# Designing a minibinder against a bacterial plasmid stabilization protein

Target sequence: MRELVLTPKFKRAFRKFVKRDPQLETKIIQTLELMQEDVFASQLSTHSLQGKLLGIKACSCGYDCRILFTLEIDENNTEEVIVLLDIGNHDEVY

Starting binder, 64 residues: HETPAEKEERVLRRFRRGVADVIRRYRRRVAEHGAESGRARERIFRRFVAELTMEVIRARLMLD

Here is the predicted structure of the unmutated complex.
């Protein structure tokens, strides 16, 4: 089980996205729960990004919904930490 | 139009309900499966922690 870290950009993007499409709030929270359990679960379709987003990963939070994040190691425990960077549709995040 | 104080109250009310639901689910799982094995009890507790953590994250996302 990995810790989730919220960035200011992710929080702003989340509130903007949910304001536009309130029905997605529950799905996004469920996706974050699954990421905490197993970020590589098949239904997440987690993959590494390329180009200017090299080193960043993306996963699916439903139709036309992407969460961008990095996996980092916490020096105080050897477990990976999920740093949430952004959320939005394909055009907004990619 | 909701004021910042009204939003805070709504978010905290949702948080209180969510935590109560997490506790109720934990107690039900313990009652139904907790005596099956030590591994079963451990899985139930880890899920309780995960669900509680998500209620905190939901509140943090909504409160700024």

The target is a bacterial plasmid stabilization system protein, or possibly one domain of it. Its site combines strand residues Leu4 and Leu6 with the nonpolar helical residues Phe10, Phe14, Ile29 and Leu32. Polar target residues at the site include Lys11, Arg15, Glu25, Gln30 and Glu33.

All structures and binding changes here are computed predictions, not laboratory observations. Each mutant carries several swaps in the binder and is compared with the incumbent, the best design so far.

## Mutant 1

Q: Should I expect Glu8Arg + Ala40Glu + Met54Gln to boost binding?

A: Yes, a large boost is predicted, and this mutant becomes the incumbent. The starting binder cannot be placed reliably, whereas this one docks through its second helix, with Gln54 against target Ile29, Gln30 and Glu33. Glutamine's amide may suit that partly polar patch better than methionine does. Binder Arg8 and Glu40 make no lasting target contact, though they could contribute indirectly.

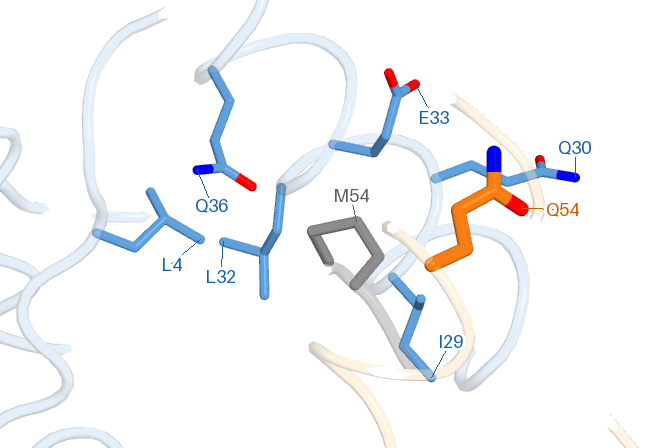
Met54Gln near target Ile29, Gln30 and Glu33, with the old side chain gray, the new one orange and target residues blue. Here and below, any dashes link polar atoms that lie close in one sampled model; the text follows the consensus of the predictions, so the two can differ.

## Mutant 2

Q: Tell me plainly, does Arg27Val + Glu36Leu + Arg60Ala help or harm binding?

A: Neither, really: predicted binding is about the same, so the incumbent stays. Binder positions 27 and 36, in the first helix, have no stable contact before or after. Arg60, in the second, hydrogen-bonds to the target's Leu4 backbone and rests on its Leu6, while alanine only grazes target Leu6 and Lys11. That hydrogen bond appears dispensable.

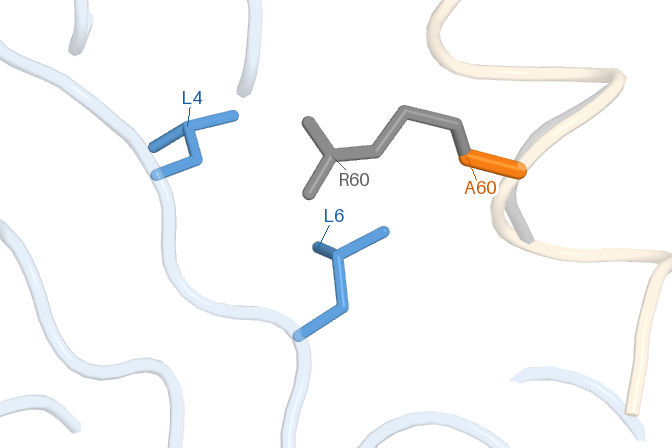
Arg60Ala beside target Leu4 and Leu6.

## Mutant 3

Q: How would Gln54Leu + Ile57Phe + Leu61Arg change engagement with the target?

A: It greatly weakens predicted engagement and is discarded. In the incumbent's second helix, Ile57 nestles among target Leu4, Ile29, Leu32 and Glu33, and Leu61 sits against target Leu6, Phe10 and Phe14. The mutant has no reliable placement. Phenylalanine may crowd the first patch, arginine would bring charge into the oily second one, and leucine removes the amide at 54. Any of these could be responsible.

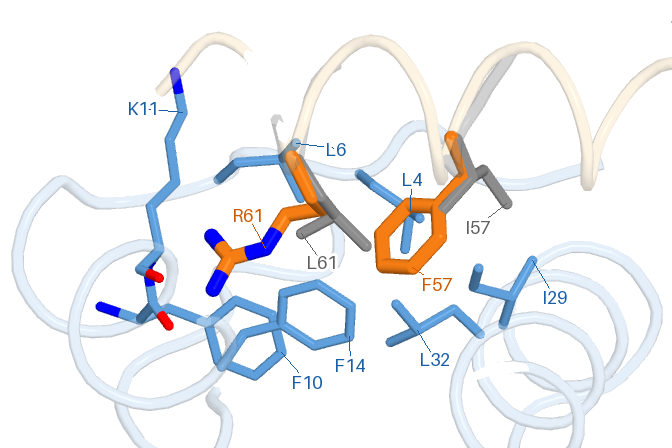
Ile57Phe + Leu61Arg overlaid on the earlier pose, near target Leu4, Leu6, Phe10, Phe14 and Leu32.

## Mutant 4

Q: I'm curious, does Arg39Glu + Ala50Ser + Arg60Gln leave the target bound more firmly?

A: No, about as firmly in the prediction, and the incumbent is kept. Binder Ala50, in the second helix, only brushes target Glu33 and Glu37. Serine's hydroxyl adds a hydrogen bond to Glu33, and binder Gln54 gains one too. However, binder Gln54 and Ile57 lose some packing, and Gln60 keeps target Leu6 but not the bond to Leu4. These changes may cancel out. Binder position 39 has no steady contact either way.

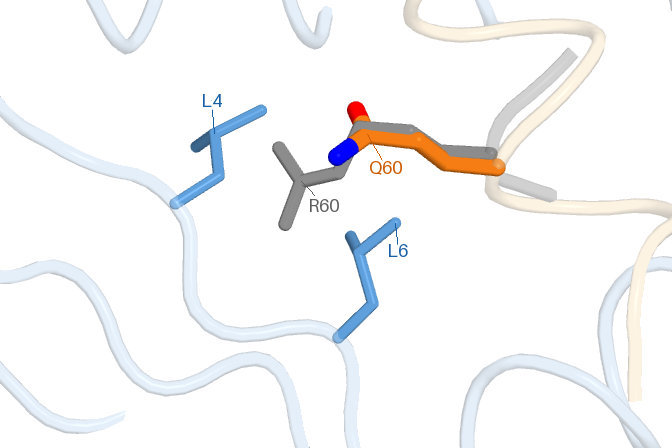
Arg60Gln beside target Leu4 and Leu6.

## Mutant 5

Q: Does Lys7Leu + Ile23Val + Arg27Glu weaken the interaction?

A: No, the interaction is predicted to tighten, and all three first-helix swaps pass into the new incumbent. Binder Lys7 lies close to target Arg15, so a neutral leucine plausibly relieves repulsion between positive charges. None of the new side chains holds a steady target contact, and their separate contributions are unknown.

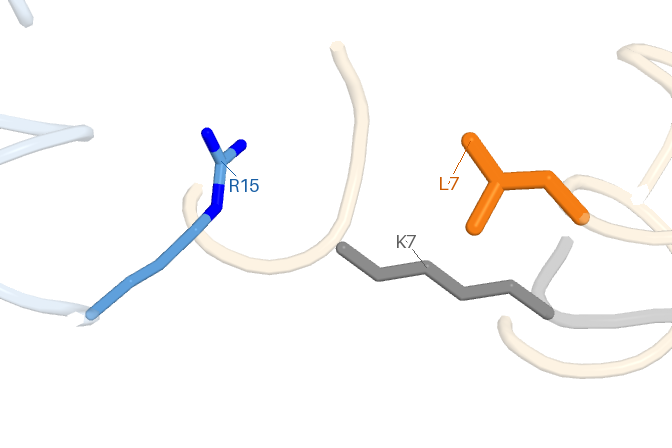
Lys7Leu with target Arg15.

## Mutant 6

Q: What is the expected binding outcome of Gln54Val + Arg58Asn + Asp64Gln relative to the incumbent?

A: Likely much impaired, so it is dropped. In the incumbent's second helix, Arg58 forms a salt bridge with target Glu25 and leans on target Ile29. Asparagine is neutral and cannot form that bridge, while valine at 54 is short, nonpolar and less suited to a helix. The binder's terminal Asp64 only skims target Lys11 and Arg15. No dependable docking emerges to test these explanations.

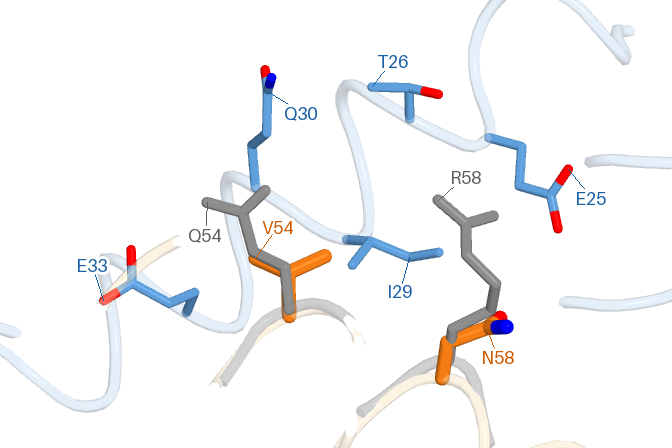
Gln54Val + Arg58Asn overlaid on the earlier pose, near target Glu25, Ile29, Gln30 and Glu33.

## Mutant 7

Q: Should I expect Gln54Asn + Arg58Trp + Arg60Phe to boost binding?

A: No, expect a steep decline; the incumbent stands. Aromatic rings replace the arginines that bond to target Glu25 and the Leu4 backbone. Asparagine keeps an amide at binder position 54, but is one carbon shorter and may not reach the same surface. The mutant's placement is uncertain, so these reasons are inferred from the old contacts.

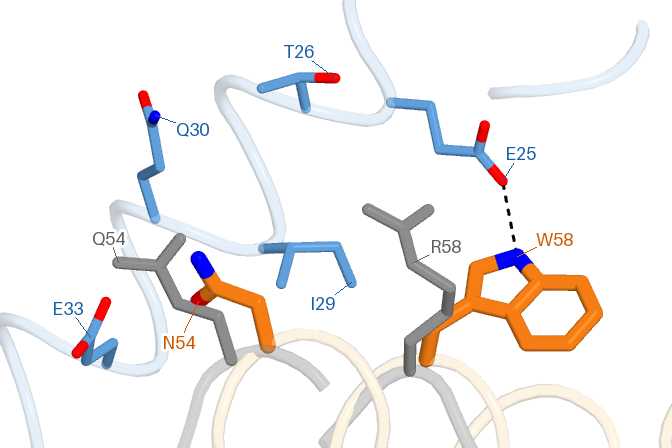
Gln54Asn + Arg58Trp near target Glu25, Ile29, Gln30 and Glu33.

## Mutant 8

Q: Plainly, does Ala50Lys + Leu61Ala + Asp64Trp help or harm binding?

A: It harms predicted binding severely and is not kept. The binder no longer settles convincingly on the target. Alanine at 61 probably leaves empty space against target Leu6, Phe10 and Phe14. Lysine at 50 might attract target Glu33, and tryptophan adds bulk to the binder's tail, but neither effect can be judged separately.

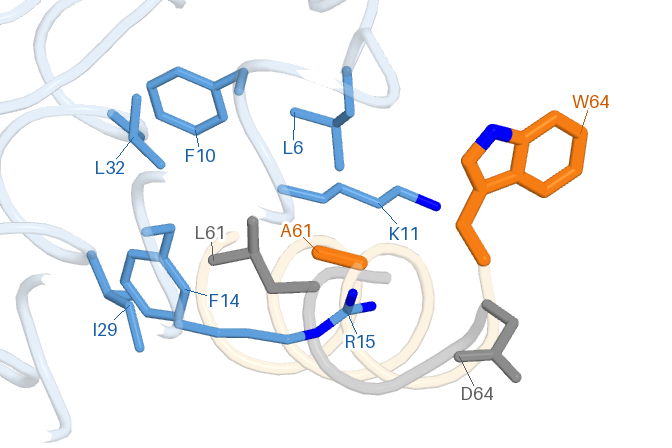
Leu61Ala + Asp64Trp overlaid on the earlier pose, near target Leu6, Phe10, Lys11, Phe14 and Arg15.

## Mutant 9

Q: How would Ala50Leu + Arg60Tyr + Leu61Ile alter the binder's engagement?

A: Modelled engagement is far weaker, so the incumbent remains. The mutant still docks, with Leu50 against target Glu33. Its Ile61 keeps target Leu6 and Phe14 but loses Phe10 and a backbone hydrogen bond to Arg15. Binder Tyr60 meets target Leu6 without bonding to Leu4, and binder Gln54 and Ile57 lose some packing. Isoleucine branches closer to the backbone than leucine, so shape may matter here as well as hydrophobicity.

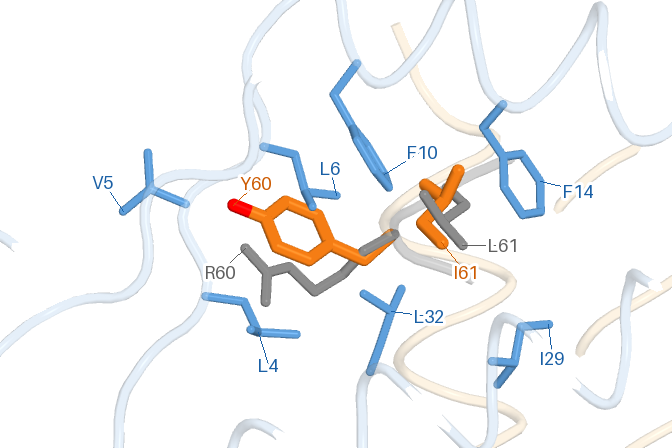
Arg60Tyr + Leu61Ile near target Leu4, Leu6, Phe10 and Phe14.

## Mutant 10

Q: I'd appreciate your insight: does Leu7Lys + Val23Ile + Gln54Met hold the target more firmly than the incumbent?

A: No, far less firmly by prediction, and it is set aside. The incumbent's Gln54 lies on target Ile29, Gln30 and Glu33, while this mutant, like the starting binder, finds no clear position. Lys7 may restore repulsion with target Arg15, but mutant 1 docks with both Lys7 and Ile23, which points to Met54 as the likeliest main cause.

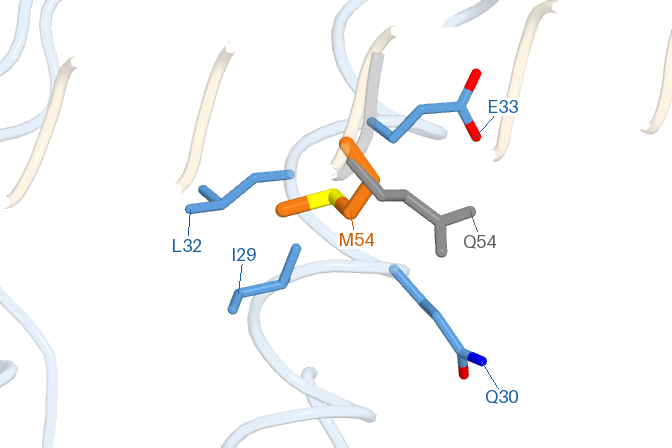
Gln54Met overlaid on the earlier pose, near target Ile29, Gln30, Leu32 and Glu33.

## Mutant 11

Q: Does Ala50Leu + Ile57Thr + Arg60Glu weaken the interaction?

A: Yes, the computed interaction weakens sharply, and the incumbent holds. Where binder Ile57 touches target Leu4, Ile29, Leu32 and Glu33, the smaller, polar threonine just grazes Leu32. That lost packing is a plausible cause. Binder Glu60 also gives up the bond to target Leu4, Leu50 scarcely reaches target Glu33, and binder Thr53 and Gln54 lose contact with target Glu33 and Gln30, respectively.

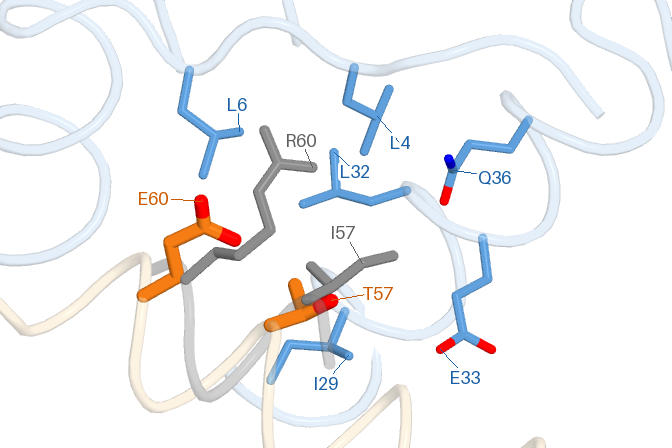
Ile57Thr + Arg60Glu near target Leu4, Leu6, Ile29, Leu32 and Glu33.

## Mutant 12

Q: Can you report the expected binding of Thr53His + Arg58Ile + Leu61Asp against the incumbent's?

A: It is likely far poorer, and the swaps are rejected. No trustworthy complex emerges. Aspartate at 61 would put a charge against target Leu6, Phe10 and Phe14, where shedding its water should be costly. Isoleucine at 58 cannot form the salt bridge to target Glu25, and histidine may disturb the fit of binder position 53 against target Glu33.

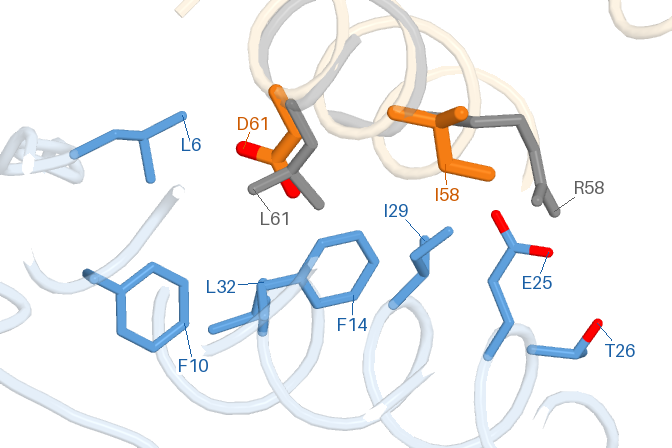
Arg58Ile + Leu61Asp overlaid on the earlier pose, near target Leu6, Phe10, Phe14, Glu25 and Ile29.

## Mutant 13

Q: Should I expect a boost from Leu61Val + Leu63Ile + Asp64His?

A: No, expect a large decline; the incumbent is unchanged. Leu63, in the binder's terminal loop, hydrogen-bonds through its backbone to target Lys11 and Arg15. Isoleucine keeps those backbone atoms but may shift them, and valine at 61 may be too short for the target's aromatic patch. The mutant cannot be positioned with confidence, leaving these ideas and the role of its His64 unresolved.

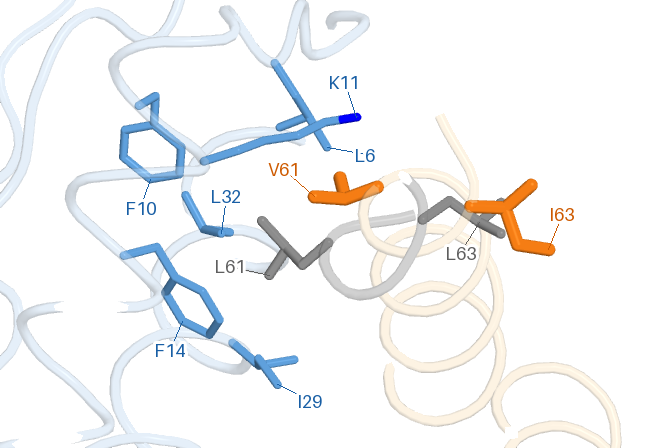
Leu61Val + Leu63Ile overlaid on the earlier pose, near target Leu6, Phe10, Lys11 and Phe14.

## Mutant 14

Q: Tell me plainly, is Ala50Leu + Arg60Lys + Leu63Val helpful or harmful to binding?

A: Very harmful, the prediction says, so it is not adopted. Binder Lys60 preserves arginine's contacts with target Leu4 and Leu6, and Leu50 still meets target Glu33. Binder Val63 keeps the backbone bond to target Lys11 but loses the one to Arg15. Elsewhere, Gln54 loses target Gln30 and Leu61 gains target Leu32. These modest shifts do not fully explain so large a drop.

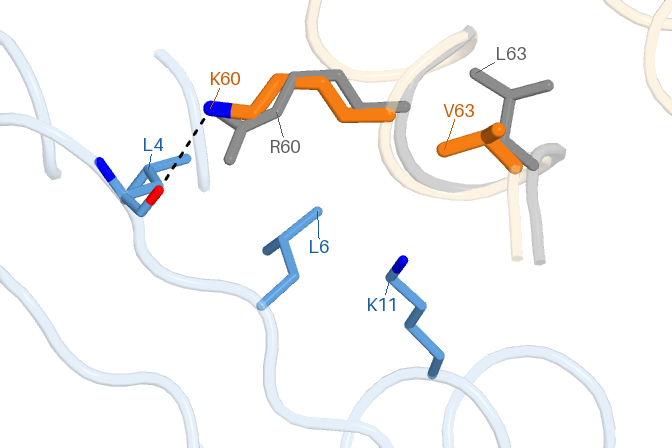
Arg60Lys + Leu63Val near target Leu4, Leu6 and Lys11.

## Mutant 15

Q: How would Gln54Asn + Leu61Trp + Leu63Trp change engagement?

A: It is predicted to weaken engagement greatly, and the incumbent stays. No convincing binding position is found. Tryptophan may be too large for the space binder Leu61 fills against target Leu6, Phe10 and Phe14. A second tryptophan could pull the tail from target Lys11 and Arg15, and the amide at 54 again has a shorter reach.

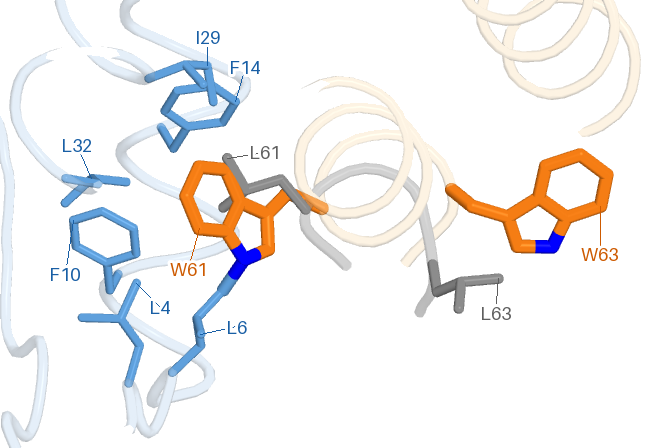
Leu61Trp + Leu63Trp near target Leu4, Leu6, Phe10 and Phe14.

## Mutant 16

Q: What binding outcome is expected for Gln54His + Arg58Lys + Asp64Thr relative to the incumbent?

A: Likely strongly impaired, so it is passed over. Binder His54 hydrogen-bonds to target Glu33 and touches its Thr26 and Ile29. Yet Lys58, though still positive, loses the salt bridge to target Glu25, perhaps through shorter reach. Binder Thr53 and Ile57 also lose packing, and Thr64 only brushes target Lys11. The new hydrogen bonds apparently fail to offset the losses.

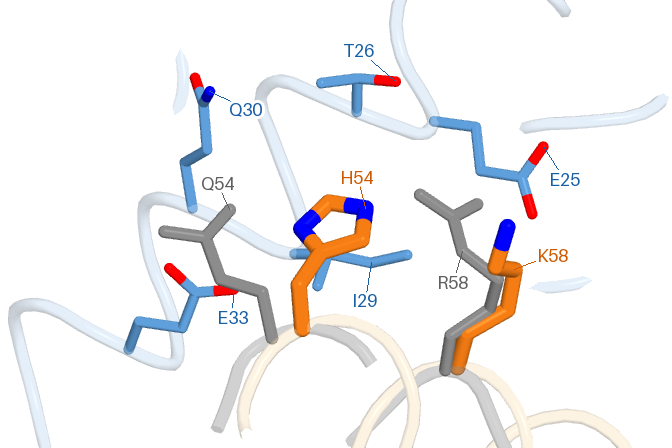
Gln54His + Arg58Lys near target Glu25, Thr26, Ile29 and Glu33.

## What this target wants from a binder

The best design is mutant 5, carrying Lys7Leu + Glu8Arg + Ile23Val + Arg27Glu + Ala40Glu + Met54Gln. It has a confidently modelled interface and is predicted to bind far better than the starting binder.

Final sequence: HETPAELRERVLRRFRRGVADVVRRYERRVAEHGAESGRERERIFRRFVAELTQEVIRARLMLD

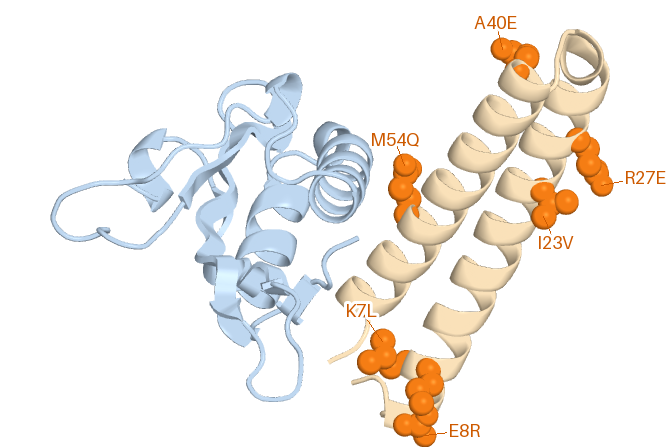
The whole final complex, with the target pale blue, the binder pale orange and side chains that differ from the start as orange spheres.

The predictions favor an interface carried by the binder's second helix and tail, although grouped swaps make each preference an inference. At its center are closely fitted aliphatic side chains: Ile57 against target Leu4, Ile29 and Leu32, and Leu61 against target Leu6, Phe10 and Phe14. Beside them, the favored residues are glutamine at 54, spanning target Ile29, Gln30 and Glu33, and arginine at 58, paired with target Glu25. Binder Ala50 and Thr53 rest on target Glu33, while the backbone of Leu63 bonds to target Lys11 and Arg15.

There is some latitude at binder position 50 for serine, and at 60 for alanine or glutamine. The predictions argue against bulky residues at 50, changes of size, branching or charge at 57 and 61, replacing Gln54, Arg58 or Leu63 even with similar residues, and placing positive charge near target Arg15.